# A minibinder interface on elongation factor 1-beta

The binder covers a patch of elongation factor 1-beta from Haloferacaceae that is made of strands, adjoining loops and the start of a helix. This surface mixes aliphatic side chains with charged groups. The binder, a helical protein of 81 residues, meets it with its first and third helices.

Target sequence: MAVYQPDQTESEPDRPAAVRASLTVLVTRDVDGDLSDGVRERLAAIDSVDAVESVEICGLRPALNDLRVDVDAELLVDVPPDDAERASASLSDGFGVKTVESVRLR

Starting binder sequence: SNQAIAARFIKKIIYAQLKKKNPEIDKYGDLIEQIFDVIDSKVLTIKVIFKIFDYFLDLLENYEITETSLSSFIEKLKAIN

Structure prediction before any mutation:
Amino acid sequence: MAVYQPDQTESEPDRPAAVRASLTVLVTRDVDGDLSDGVRERLAAIDSVDAVESVEICGLRPALNDLRVDVDAELLVDVPPDDAERASASLSDGFGVKTVESVRLR
Amino acid sequence: SNQAIAARFIKKIIYAQLKKKNPEIDKYGDLIEQIFDVIDSKVLTIKVIFKIFDYFLDLLENYEITETSLSSFIEKLKAIN
């Protein structure tokens, strides 16, 4: 009966949070590649993003020095796998991320 | 594909702004179709997208929307690398 100690601690998570996010990112004039490449590069540069699995372009608004791109993305984010709110906060802090409209666990 | 989606948004933006500036823009339908065809022919890198919008902004700010100015814009689009 007495289970002394599970040694599966949360300090060594087995996987990141898999999320679907709706967000707006900024892509600058000097980025090589197409729009999807620019968005992927922006998202991949966020420290907590382990992978960008897909990007769907949902809107585009040009500005003088950047393109404001609305995207739906499937991401692996280095936060606890059941914690969409920490995933959202982490993405919102990313450089070039203008807004995060929603994040859902997959 | 994301290339086709980008082209669609660019064309929507261009048409909406032309219509706003000239409510009779539909009388230039053949030229509008040429603009759309040129955009569809491009490899839409980010740099190409910015060149399209730079030329378009110049058209909107500095020219009346006429057959001549639309034709000049089409030539600039065709010349994009």

Every structure and outcome here reflects a computational prediction of the interface rather than an experiment. Each variant carries one mutation in the binder and is compared with the running best, initially the starting design.

## The third helix and the target's loops

With valine in place of Phe50, the binder is predicted to underperform the running best by a wide margin. The phenylalanine, on the third helix, lies against the target's Thr28, Arg29, Asn65, Asp66 and Leu67, whereas valine reaches only Arg29 and Leu67. Binder Ile46 and Phe53 pick up target Arg29 and Leu60, respectively, but this apparently cannot replace a ring that spans both loops.

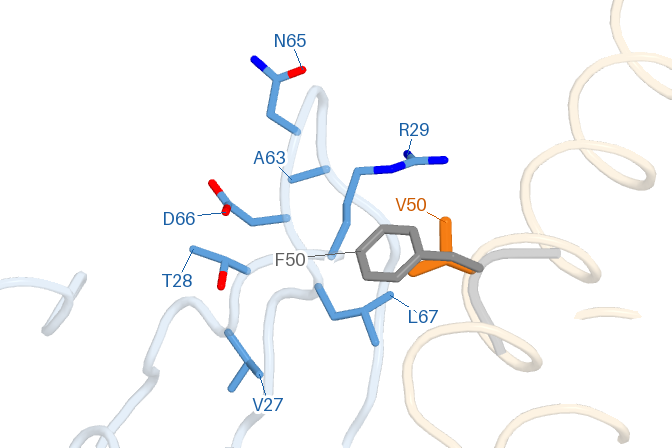
Valine in place of Phe50 near target Thr28, Arg29, Asn65, Asp66 and Leu67, with the old side chain in gray, the new one in orange and target residues in blue. In every panel, a dashed line is a polar contact in that particular model; only those that persist from model to model count as bonds in the text.

Between the running best and the variant with valine in place of Ile46, the better predicted binder is the variant. Both side chains, on the third helix, nestle among target Val27, Val31, Asp34 and Leu35, and the backbone hydrogen bond to target Gly33 persists. These unchanged contacts do not explain the gain, although the smaller branched group may fit more easily. Val46 is carried forward.

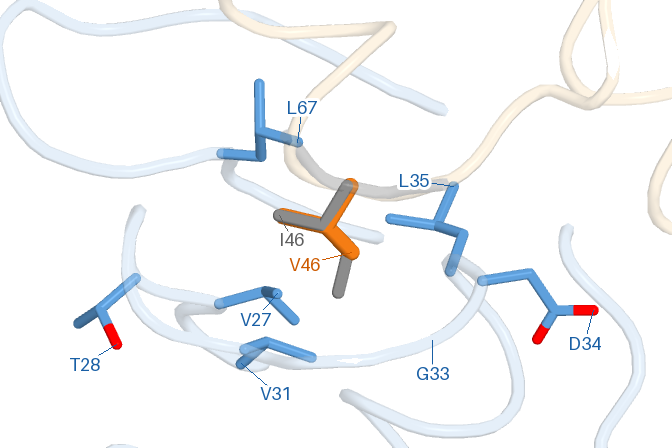
Valine in place of Ile46, among target Val27, Val31, Gly33, Asp34 and Leu35.

According to the model, arginine in place of Asp54 probably lowers affinity for the target. The aspartate, further along the third helix, forms a salt bridge with target Arg29, while the new arginine finds no lasting partner. Reversing the charge likely exchanges an attraction for a repulsion.

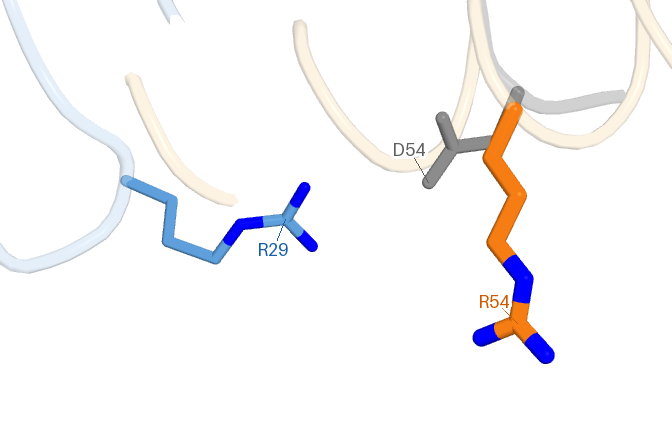
Arginine in place of Asp54, shown with target Arg29.

A binder with asparagine in place of Phe50 is computed to fall far short of the running best. Asparagine hydrogen-bonds to target Arg29 and touches Leu67, and binder Val46 also gains contact with that arginine. However, target Thr28, Asn65 and Asp66 lose their contact with position 50, suggesting that a small amide is a poor exchange for a broad aromatic face.

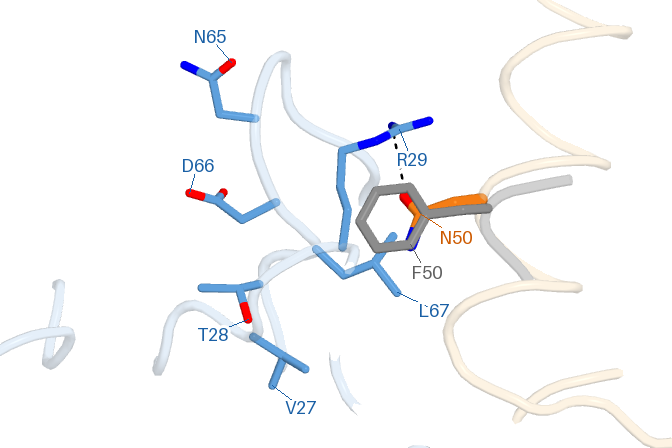
Asparagine in place of Phe50, near target Thr28, Arg29, Asn65, Asp66 and Leu67.

## The strand around target Leu60 and the nearby loops

Set against the running best, the variant with leucine in place of Phe9 is predicted to be the better binder. On the first helix, phenylalanine covers target Cys58, Gly59 and Leu60. Leucine gives up Cys58, but binder Ile13 and Phe53 now both reach target Leu60. The smaller nonpolar side chain may let its neighbors close around that residue. Leu9 joins Val46 in the running best.

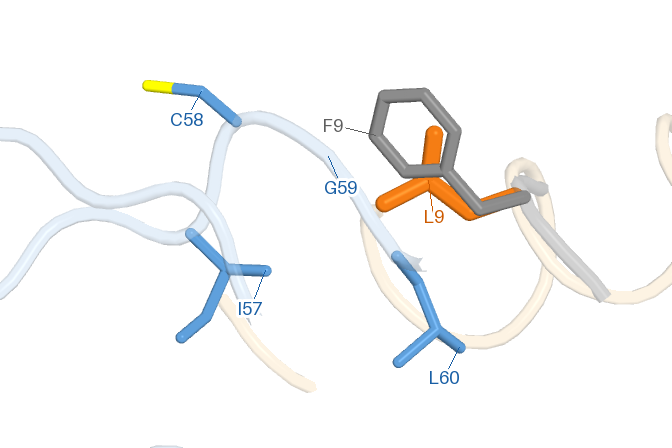
Leucine in place of Phe9, beside target Ile57, Cys58, Gly59 and Leu60.

Histidine in place of Phe50 is expected to lower affinity sharply. Its ring retains target Arg29, Asp66 and Leu67 but misses Thr28 and Asn65. Aromatic character alone thus seems insufficient, perhaps because imidazole is smaller than a phenyl ring and costs more to remove from water.

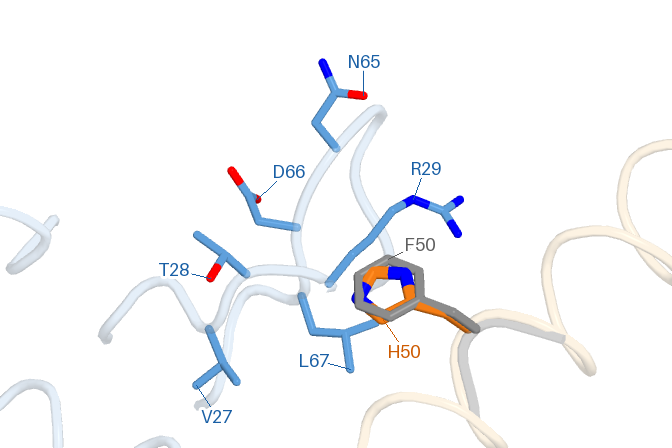
Histidine in place of Phe50, with target Thr28, Arg29, Asn65, Asp66 and Leu67.

With tyrosine in place of Phe53, the modelled binder underperforms the running best. This third-helix phenylalanine rests against target Leu60, Pro62 and Leu67. Tyrosine keeps only Pro62, and binder Ile13 also parts from target Leu60. The added hydroxyl is plausibly hard to accommodate in such nonpolar surroundings and displaces the ring.

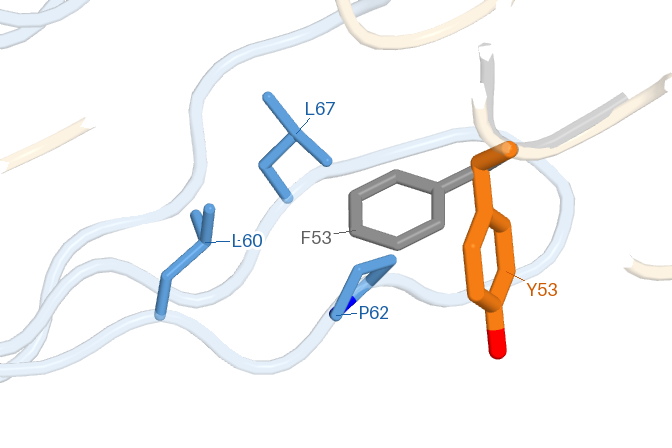
Tyrosine in place of Phe53, near target Leu60, Pro62 and Leu67.

Of the running best and the variant with glycine in place of Val46, the running best is by far the stronger predicted binder. The backbone still bonds to target Gly33, but the packing against Val27, Val31, Asp34 and Leu35 disappears. Binder Lys47 loses its salt bridge to target Asp32, and binder Phe50 and Phe53 release target Asn65 and Leu60, respectively. Despite a new contact between binder Asn2 and target Ser36, emptying this pocket appears to loosen much of the third helix.

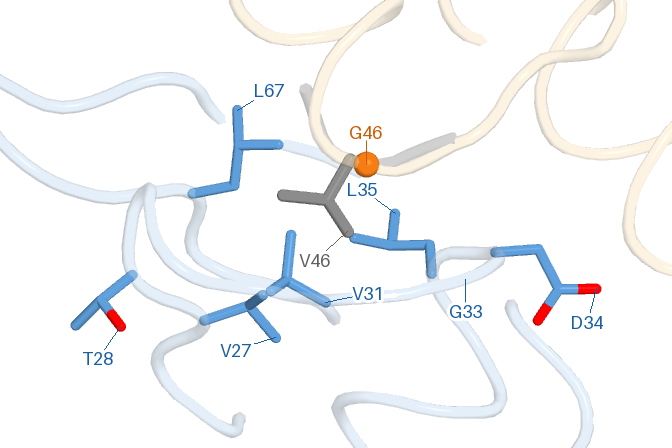
Glycine in place of Val46, among target Val27, Val31, Gly33, Asp34 and Leu35.

In the model, glutamine in place of Phe50 probably causes a large drop in affinity. Glutamine hydrogen-bonds to target Arg29 and reaches Asp66 and Leu67, but not Thr28 or Asn65. Binder Asn2 also loses the contacts it makes with target Val55 and Ile57 in the running best. As with asparagine, a polar bond seems unable to make up for the missing ring.

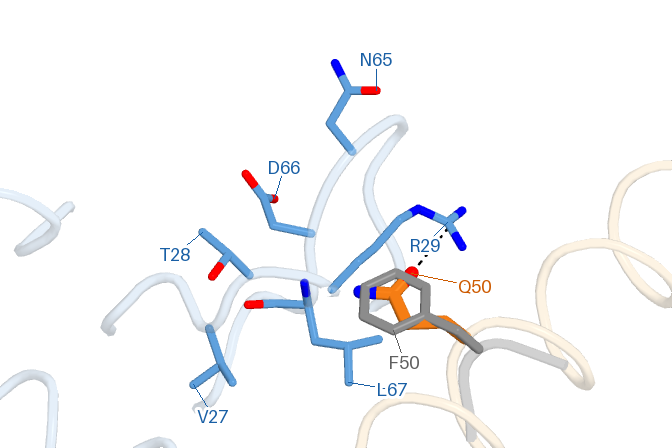
Glutamine in place of Phe50, beside target Thr28, Arg29, Asn65, Asp66 and Leu67.

## The binder's helices and the pocket beside target Val31

A binder with alanine in place of Tyr55 is predicted to perform like the running best. Although the position lies on the third helix, neither residue makes sustained contact with the target, which probably explains why so large a side chain can go. The running best retains Tyr55.

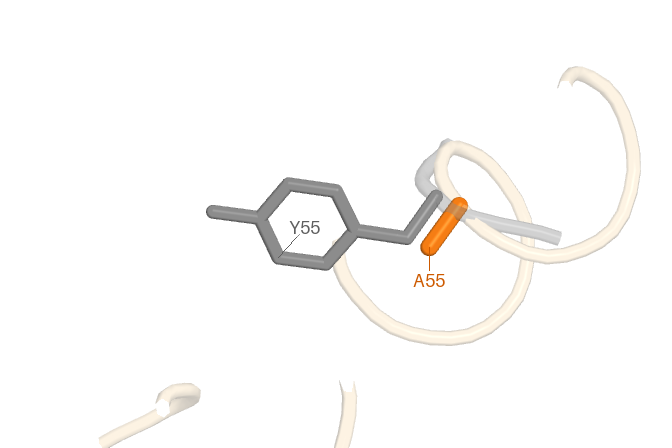
Alanine in place of Tyr55, with no target residue near enough to be shown.

Between the running best and the variant with threonine in place of Val46, the prediction favors the running best. Threonine preserves the backbone bond to target Gly33 and adds a further hydrogen bond to that residue's backbone. Yet it packs only against target Val31, leaving Val27, Asp34 and Leu35. Because threonine and valine are similar in shape, the result points to a preference for nonpolar surface in this pocket.

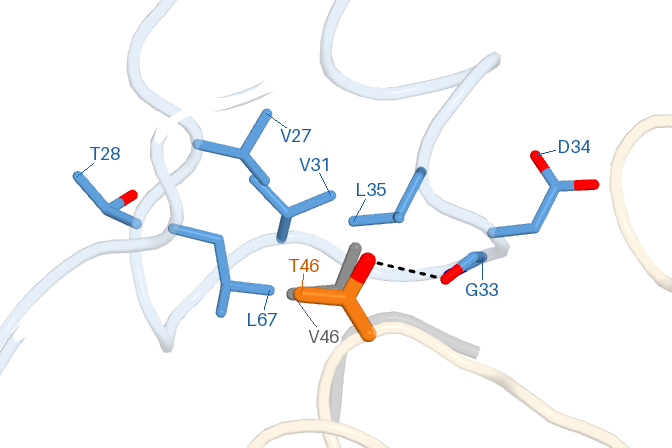
Threonine in place of Val46, with target Val27, Val31, Gly33, Asp34 and Leu35.

Leucine in place of the binder's Ile32 probably leaves the computed affinity unaltered. The position belongs to the second helix, and neither isomer engages the target consistently, so this conservative mutation has little apparent bearing on the interface. It is not carried forward.

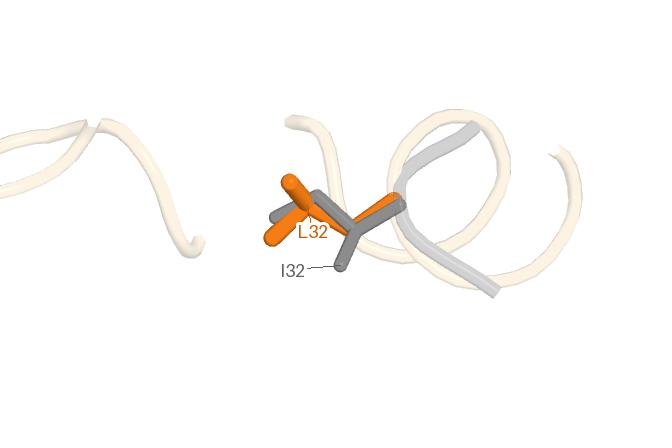
Leucine in place of binder Ile32, with no target residue close enough to appear.

With histidine in place of Val46, the binder is predicted to perform far below the running best. Valine sits among target Val27, Val31, Asp34 and Leu35, but the histidine variant cannot be placed reliably on the target, so its contacts are unknown. A bulky, polar ring may simply not fit the pocket.

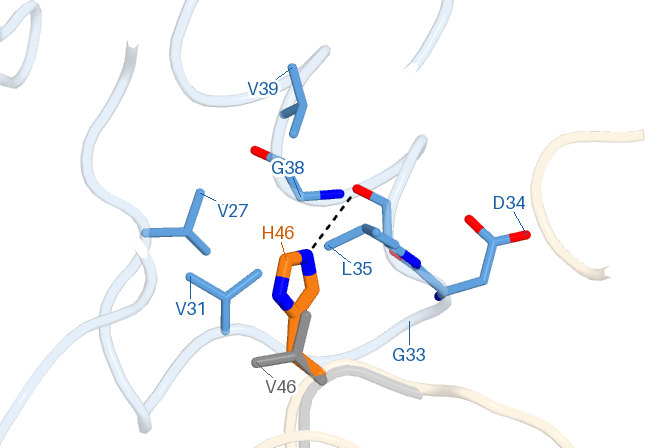
Histidine in place of Val46, drawn with target Val27, Val31, Leu35, Gly38 and Val39.

## Along the first and third helices

Of the running best and the variant with histidine in place of Leu9, the running best is expected to bind better. Leucine touches target Gly59 and Leu60. Histidine keeps Gly59 and hydrogen-bonds to the backbone of Cys58, but leaves Leu60. Binder Ile13 and Phe53 also lose that target leucine, although binder Ile10 gains it. The disturbed hydrophobic cluster likely costs more than the new bond returns.

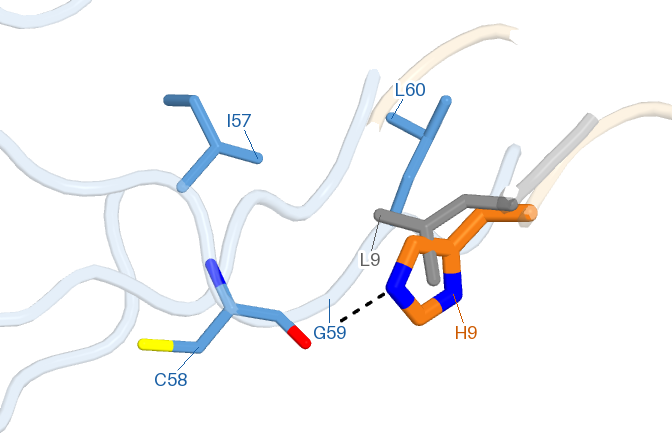
Histidine in place of Leu9, alongside target Ile57, Cys58, Gly59 and Leu60.

The model suggests that leucine in place of Val46 lowers affinity. Leucine maintains all of valine's contacts and additionally presses against target Gly33. Meanwhile, binder Asn2 loses its hydrogen bonds to the backbone of target Val55 and Ile57, along with its packing against the latter. The longer side chain may shift how the binder sits, though the contacts alone do not settle the cause.

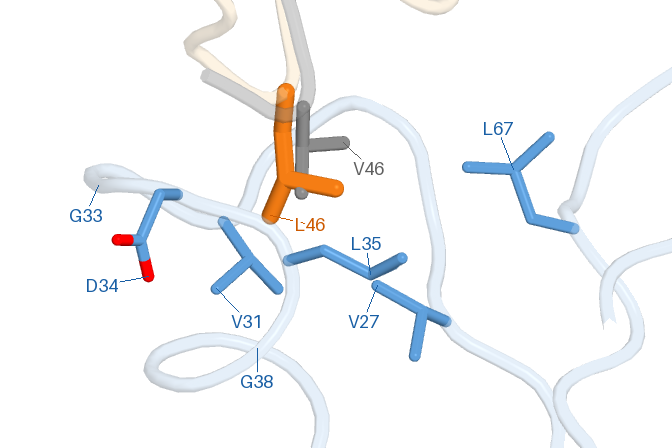
Leucine in place of Val46, near target Val27, Val31, Gly33, Asp34 and Leu35.

A binder with leucine in place of Asn2 is computed to be on a par with the running best. At the start of the first helix, asparagine hydrogen-bonds to the backbone of target Val55 and Ile57. Leucine forgoes those bonds, still touches Ile57 and adds target Asp34 and Ser36. Either the exchange is even or this position contributes little. Asn2 stays.

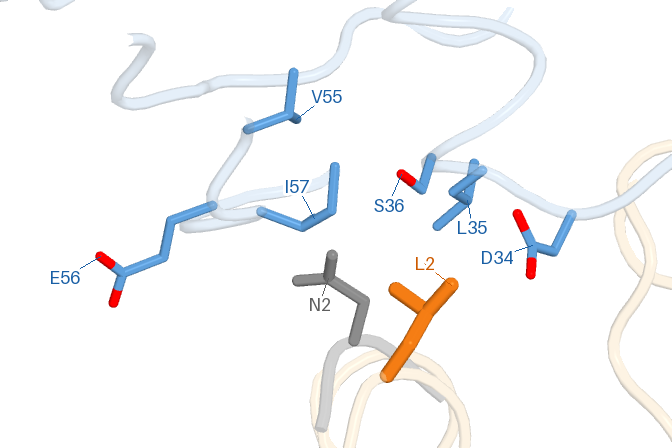
Leucine in place of Asn2, with target Asp34, Ser36, Val55 and Ile57.

Between the running best and the variant with histidine in place of Lys47, neither emerges as the better predicted binder. The third-helix lysine forms a salt bridge with target Asp32, whereas histidine has no persistent contact. The bridge seems to add little, perhaps because water screens the charges. The running best keeps Lys47.

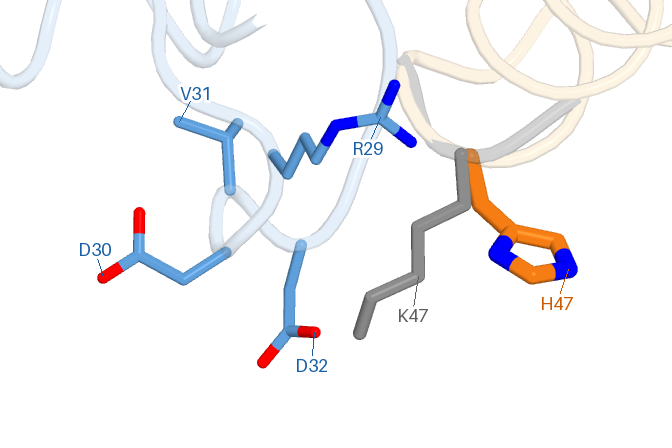
Histidine in place of Lys47, beside target Arg29, Asp30, Val31 and Asp32.

According to the model, leucine in place of Ile49 probably weakens binding. Both side chains extend from the third helix to target Leu35 and Leu67, so the contacts offer no explanation. The branching of isoleucine may match this surface more closely.

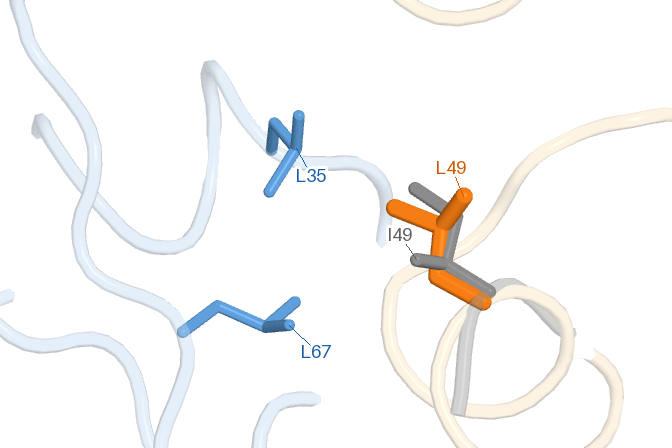
Leucine in place of Ile49, near target Leu35 and Leu67.

With tyrosine in place of Ile13, the binder is predicted to outperform the running best. From the first helix, isoleucine touches target Leu60, while tyrosine lies instead against Arg61 and Pro62. Binder Leu9 gains target Ile57 and Cys58, and binder Leu57 gains target Pro62, although binder Asn2 loses its hold on target Val55 and Ile57. Aromatic rings often pack well against proline and arginine, and the wider coverage of this strand may account for the improvement. Tyr13 is carried forward.

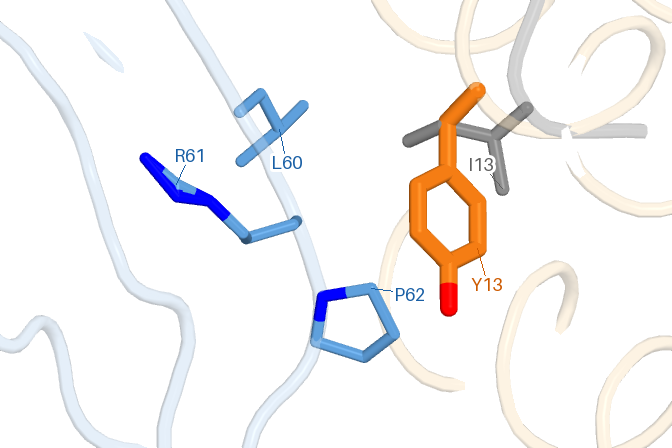
Tyrosine in place of Ile13, with target Leu60, Arg61 and Pro62.

## The interface as a whole

The best design overall combines valine in place of Ile46, leucine in place of Phe9 and tyrosine in place of Ile13. It is predicted to bind far better than the starting design, and its interface is modelled with confidence.

Final binder sequence: SNQAIAARLIKKYIYAQLKKKNPEIDKYGDLIEQIFDVIDSKVLTVKVIFKIFDYFLDLLENYEITETSLSSFIEKLKAIN

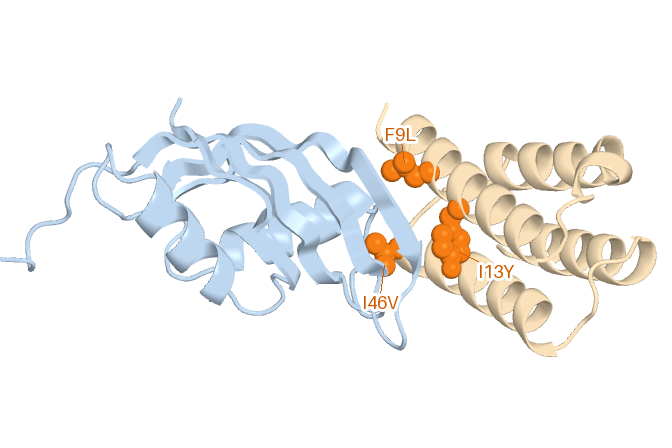
The whole final complex, with the target in pale blue, the binder in pale orange and the side chains that differ from the starting design as orange spheres.

The predictions favor a largely nonpolar binding face anchored by binder positions 46 and 50. At 50, phenylalanine spans the target's loops, and every smaller or more polar replacement tried fares far worse. At 46, valine best suits the pocket around target Val27, Val31 and Leu35. Isoleucine, leucine and threonine are poorer there, and glycine and histidine much poorer.

Around target Leu60, Pro62 and Leu67, the favored binder residues are leucine at 9, tyrosine at 13, isoleucine at 49 and phenylalanine at 53. Opposite target Arg29, aspartate at 54 is preferred to arginine. Binder positions 2, 32, 47 and 55 each tolerate the one mutation tried. The predictions argue against emptying or overfilling the pocket, setting a positive charge against target Arg29, and trading nonpolar packing at binder positions 9, 46 or 50 for a hydrogen bond.